# Reading the interface between a minibinder and a tail tube protein

A phenylalanine in a loop of our target, a tail tube protein, lies against both helices of a 65-residue minibinder. We follow substitutions around it and across the rest of the site. All structures and outcomes here come from computation, and none has been measured in an experiment.

Target: MDQFRLGVKGEGYAFFLPDSYNKDTKVIGGQMRRSISGKAKRDIITTKKVFSLGFTFLSADETAAIYEQFLKNIEDGKNLTFADDEGVEYTVMFANDSFGISDRQAADEVFWSGNINLEEV

Starting binder: SEIEEEIRETRMFLRYLADKLAFVEELERKSKDKELKKEARRAKRKTIKAYEAKERYLEELEAML

Co-folded model of the target and the binder:
Amino acid sequence: MDQFRLGVKGEGYAFFLPDSYNKDTKVIGGQMRRSISGKAKRDIITTKKVFSLGFTFLSADETAAIYEQFLKNIEDGKNLTFADDEGVEYTVMFANDSFGISDRQAADEVFWSGNINLEEV
Amino acid sequence: SEIEEEIRETRMFLRYLADKLAFVEELERKSKDKELKKEARRAKRKTIKAYEAKERYLEELEAML
């Protein structure tokens, strides 16, 4: 089984082990319509993969590494390379409105939790 | 070589997993919330499983050199 990673090619990667992972296919530009025969039809322009990654227990270091990739994508406009647990690489951007990971506190320990969403460019 | 590059990446991921394991073990030990301890223990088991699988993979790669 391969390893999850996210980063700009040539600049290093953030590694992570998500607690949940969903890979799906998003249809872009299609509208449902009906043919002359009454059958449903969709005008498909393109499809893109979308990814949802859930985390329960991120350390500060893990969170910082992922946040660095978020900034490279959002502020610097760099595309990111994402590899999933099957070893397939995708060129992605963050699809989040915000970072999506926030701190939690339990007794004397601080950890981070949340979701990130990636979309194939 | 491609094998040497794969070995390097696998070692980096193993170090990441070792750091992750230390983190979730400390969380399990220190947490006073029973449900959080249970969740941390589950994360610990998942991390150990991933580490052992990657450790075996690394051994296979090194044998190819």

That phenylalanine is target F57. The site also takes in the target's N-terminus, its loop from F15 to P18, and its helical E62. Each variant is made from the best design so far and compared with it.

## Y16I/K30Y

On binder helix 1, Y16 rests against target F15 and F16 and hydrogen-bonds to target E62 and the L17 backbone. Binder K30 only grazes target E109. True or false: Y16I/K30Y is expected to cost binding?

Prediction: True, much binding is lost. Binder I16 still meets target F15 and E62 but makes neither hydrogen bond, and binder Y30 finds no steady partner. Losing the ring and hydroxyl at 16 is the likely cause, though the substitutions are not tested apart.

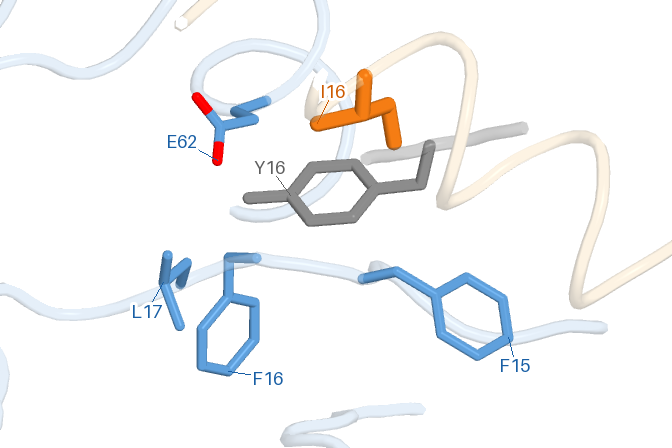
Y16I beside target F15, F16, L17 and E62, with the old side chain gray, the new one orange and target residues blue. In every panel, a dashed line is a polar contact in that particular model; a bond that most other predictions lack is treated as absent in the text.

## Y16K/K20W

Binder Y16 now changes along with K20, one turn away, which forms a salt bridge with target E62 and a hydrogen bond to the target F57 backbone. Would Y16K/K20W tighten or loosen the modelled grip?

Prediction: Loosen it greatly. The binder cannot be placed reliably, so there are no new contacts to read. Removing both partners of target E62 plausibly undoes the middle of the interface.

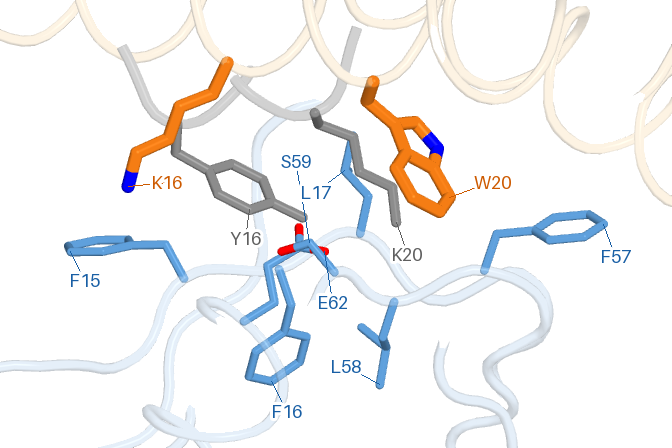
Y16K/K20W near target F15, F16, F57 and E62.

## E9F/F13Y

Earlier on helix 1, binder E9 brushes target Q3 and R5, while binder F13 lies against target Q3 and F15. May I ask whether E9F/F13Y is bad news for predicted binding?

Prediction: No, it is good news, and this becomes the best design so far. Binder F9 settles against target R5 and Y13. Binder Y13 keeps the old ring's contacts, adds target F4 and hydrogen-bonds to the target F16 backbone. The added packing, the new hydroxyl or both could be responsible.

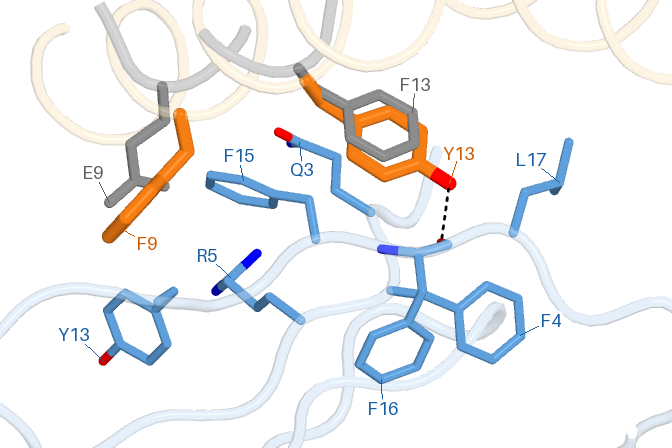
E9F/F13Y among target Q3, F4, R5, Y13, F15 and F16.

## F9N/A40L

Binder F9 leans on target R5 and Y13, and A40, on binder helix 2, scarcely reaches target F57. How would you characterise the computed outcome of F9N/A40L?

Prediction: Essentially unchanged binding, so neither substitution is kept. Binder N9 only skims the target, and L40 gains contact with target F57 as binder F23 and L27 lose it. Both effects may be small, or they may cancel.

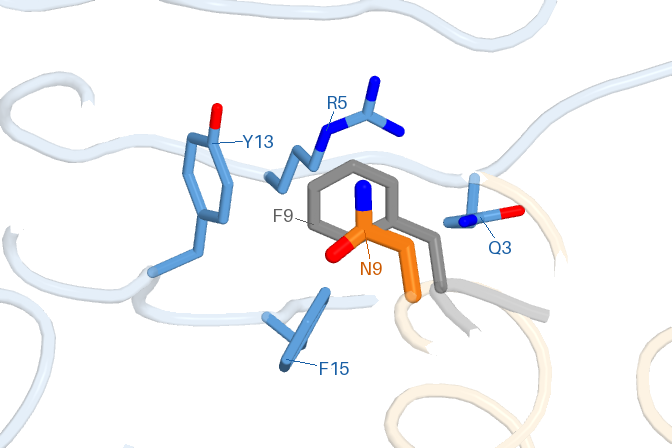
F9N beside target Q3, R5, Y13 and F15.

## F23N/K30R

On helix 1, binder F23 nestles among target F57, L58, S59 and F111, and binder K30 touches target E109. Would you label F23N/K30R a gain, a loss or neutral for predicted binding?

Prediction: Loss. Binder R30 still touches target E109, but N23 retains only a faint contact with target S59. This points to position 23, where a small polar amide probably cannot cover a largely hydrophobic patch as a ring does.

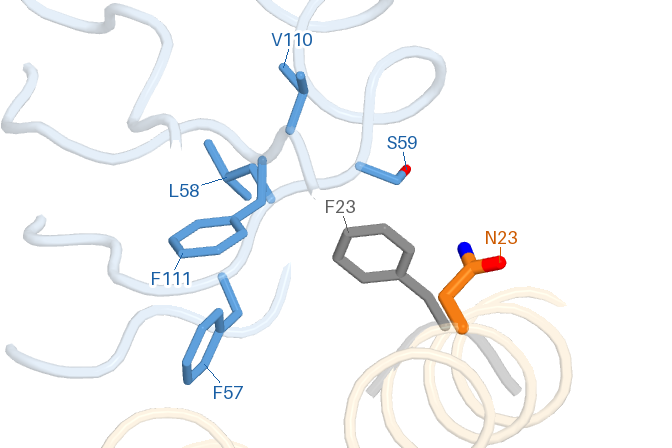
F23N facing target F57, L58, S59 and F111.

## Y57G

Binder Y57, late in helix 2, rests on target M1. Would Y57G be expected to compromise the binder's hold?

Prediction: Unlikely; the hold stays about the same, and the tyrosine is retained. Glycine makes no lasting contact, while binder E6 picks up target M1. The ring at this edge appears to contribute little.

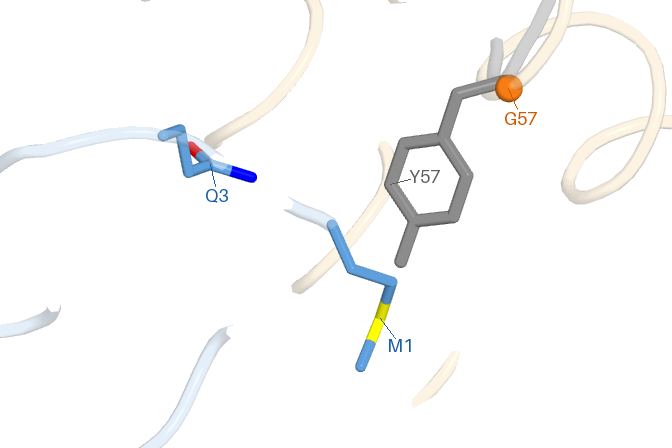
Y57G near target M1 and Q3.

## E39D/Y57E

On helix 2, binder E39 lies against target F57, and binder Y57 against target M1. True or false: E39D/Y57E would cost some modelled binding?

Prediction: False; binding is retained, with no gain to carry forward. The shorter binder D39 still reaches target F57. Binder E57 puts a negative charge near target D2, a pairing that should repel but shows no clear penalty here.

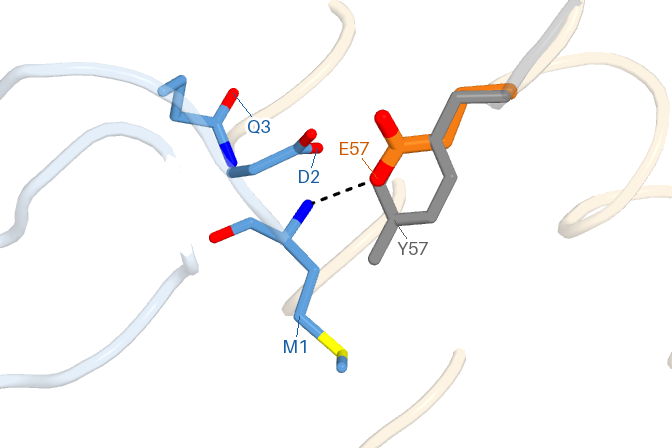
Y57E near target M1, D2 and Q3.

## K20H

Binder K20 pairs its charge with target E62 and hydrogen-bonds to the target F57 backbone. Would K20H tighten or loosen the predicted grip?

Prediction: Tighten it, and H20 joins the best design so far. The histidine lies against target E62 and hydrogen-bonds to it, giving up the salt bridge and the backbone bond. The contacts alone do not explain the gain, though a compact ring may be less costly to hold still than a flexible lysine.

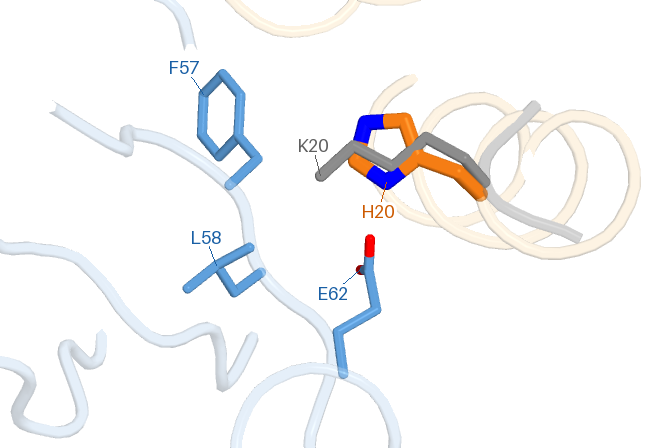
K20H beside target F57, L58 and E62.

## L36I

Near the start of helix 2, binder L36 touches target F57, A106, E109 and F111. Is L36I bad news for computed binding?

Prediction: No, neither good nor bad, and leucine stays. Isoleucine misses target E109 but keeps the hydrophobic partners, so either aliphatic shape seems to serve.

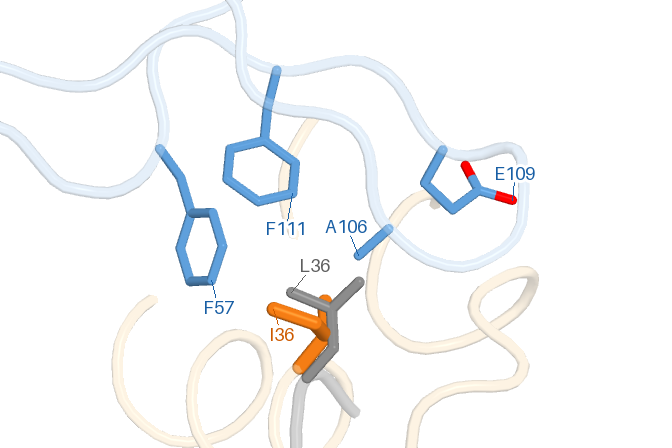
L36I among target F57, A106, E109 and F111.

## S31F/K54N

S31, in the loop between the binder's helices, hardly meets target E109. Binder K54, on helix 2, touches target Q3 and engages target D2 through a salt bridge and a backbone hydrogen bond. How would you characterise the modelled outcome of S31F/K54N?

Prediction: Improved binding, and both substitutions are carried forward. Binder F31 covers target F57, A106 and F111, partly taking over from binder L36. Binder N54 keeps the bond to the target D2 backbone and adds one to Q3. Hydrophobic cover at one end and a short polar link at the other may each help, but their shares are unknown.

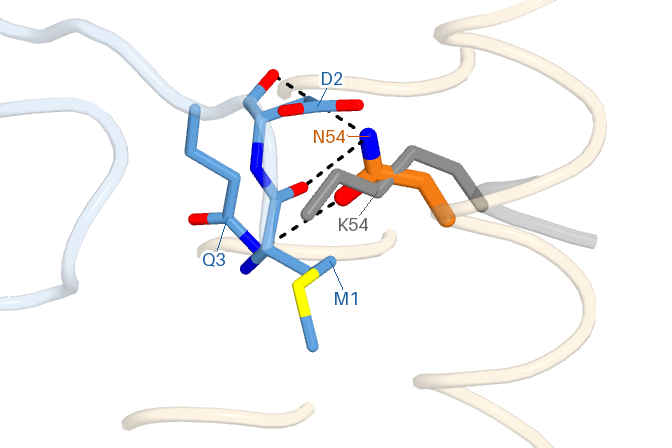
K54N beside target M1, D2 and Q3.

## T10I/H20Y

On helix 1, binder T10 hydrogen-bonds to target Q3, and binder H20 to target E62. Is T10I/H20Y a gain, a loss or neutral for expected binding?

Prediction: Loss. Binder I10 has no hydroxyl and just grazes target Q3. Binder Y20 bonds to the target F57 backbone and touches E62 without bonding to it. Either missing hydrogen bond could matter, as could the packing lost along target F15 to L17.

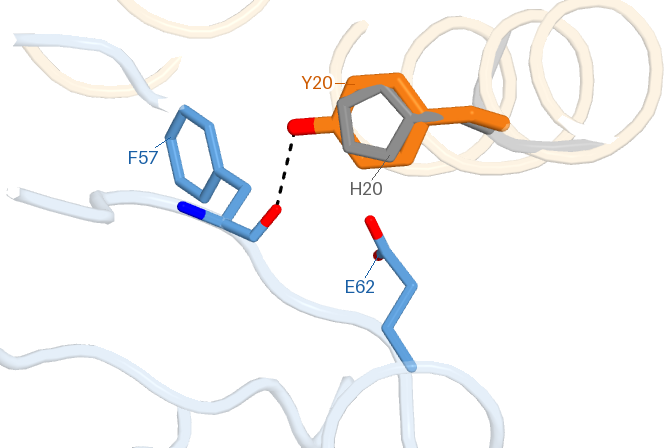
H20Y with target F57 and E62.

## E39M

Binder E39 is a charged side chain lying against the nonpolar target F57. Would E39M likely compromise the modelled hold?

Prediction: Unlikely; the hold is much the same, and the substitution is not adopted. Methionine also touches target F57, while binder A40 loses that contact. A greasier side chain here seems to bring no net benefit.

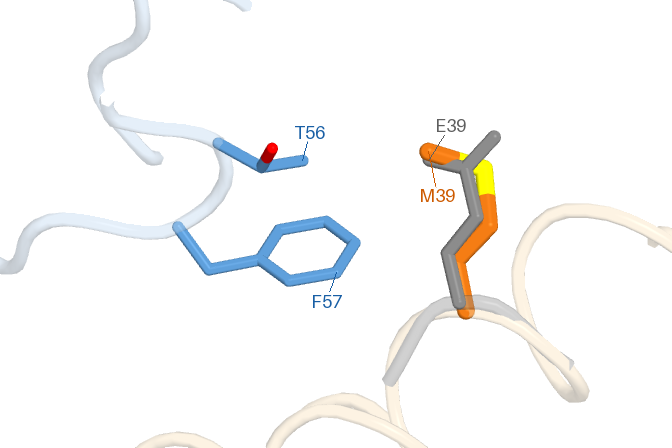
E39M next to target T56 and F57.

## E39K

The same binder glutamate, still against target F57, now has its charge reversed. True or false: E39K is expected to cost binding?

Prediction: False; binding is retained, and the best design so far stands. Lysine meets target F57 too, although binder L27 slips off target F111. The contact probably depends on the side chain's carbon stem more than its charge.

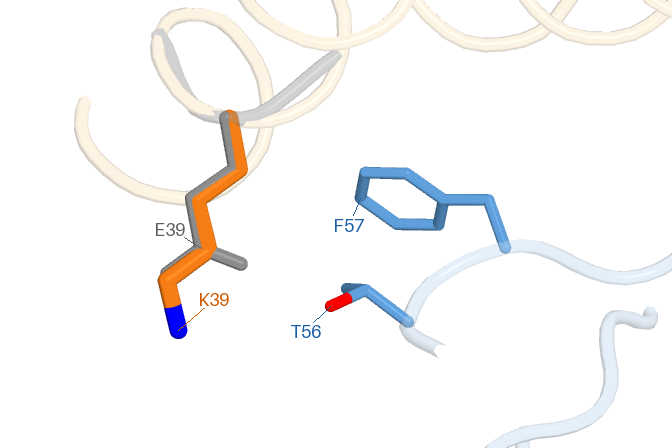
E39K next to target T56 and F57.

## F9L

Binder F9 now lies across target R5, Y13 and F15. Would F9L tighten or loosen the computed grip?

Prediction: Neither, likely, so phenylalanine remains. Leucine keeps target R5 and Y13, and binder E6 forms a salt bridge with that arginine. Together with F9N/A40L, this suggests that position 9 does not need a ring.

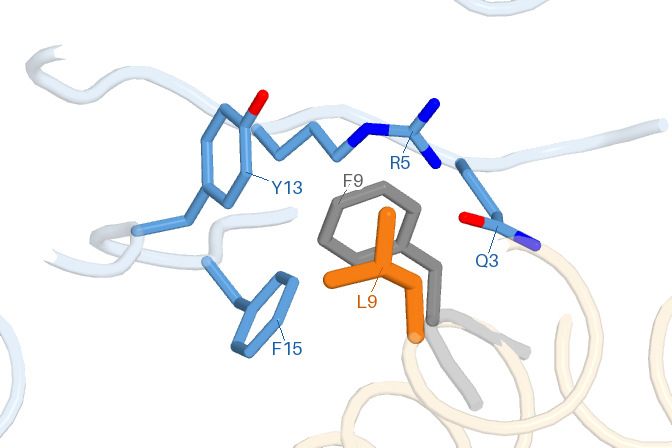
F9L beside target Q3, R5, Y13 and F15.

## E6W

Binder E6, early in helix 1, makes only glancing contact with target Q3 and R5. May I ask whether E6W is bad news for predicted binding?

Prediction: No, neither good nor bad, and it is left out. Tryptophan spreads over target M1, Q3, R5 and G87, while binder F9 loses target F15. Covering more of this rim apparently adds little.

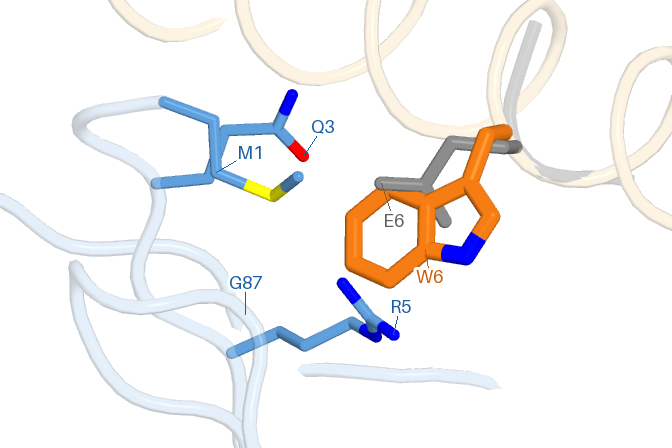
E6W among target M1, Q3, R5 and G87.

## A40W

The methyl group of binder A40, on helix 2, now sits against target F57. How would you characterise the computed outcome of A40W?

Prediction: Severely impaired binding. The tryptophan contacts target F15 instead, and distant binder residues F9 and Y13 lose some partners. Since leucine is tolerated here in F9N/A40L, the much larger indole probably exceeds the available room and shifts the whole binder.

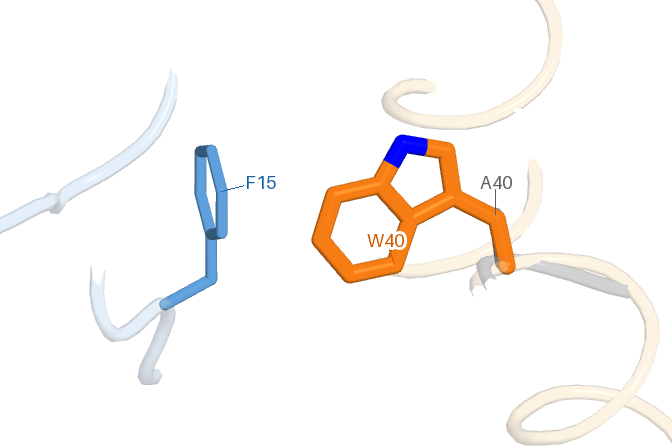
A40W with target F15, the old binder laid onto the new pose.

## What this target wants from a binder

The best design overall carries E9F/F13Y/K20H/S31F/K54N. It ranks far above the start in predicted binding, and its interface is modelled with confidence.

Final binder: SEIEEEIRFTRMYLRYLADHLAFVEELERKFKDKELKKEARRAKRKTIKAYEANERYLEELEAML

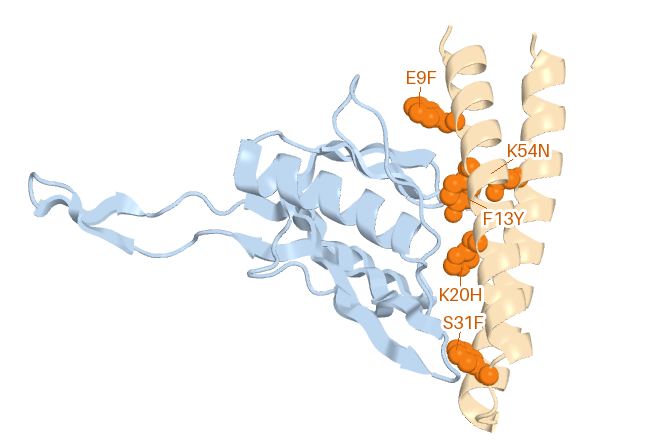
The whole final complex, with the target pale blue, the binder pale orange and side chains that differ from the start as orange spheres.

In the middle of the site, the predictions favor rings that also make hydrogen bonds. Binder Y13 and Y16 lie on target F15 and F16 and bond to the nearby backbone, while binder Y16 and H20 bond to target E62. Of the retained substitutions, only K20H shows its benefit in isolation.

Around target F57 and F111, they favor hydrophobic cover from binder F23, L27 and F31. At the target's N-terminus, the favored design offers short polar side chains, T10 and N54. Binder positions 6, 9, 36, 39 and 57 appear tolerant of the replacements tried.

The changes to avoid are those found in variants predicted to bind worse: removing the ring at binder position 16 or 23, giving up the hydrogen bonds of T10 and H20 together, and putting a side chain as bulky as tryptophan at position 40, facing target F57.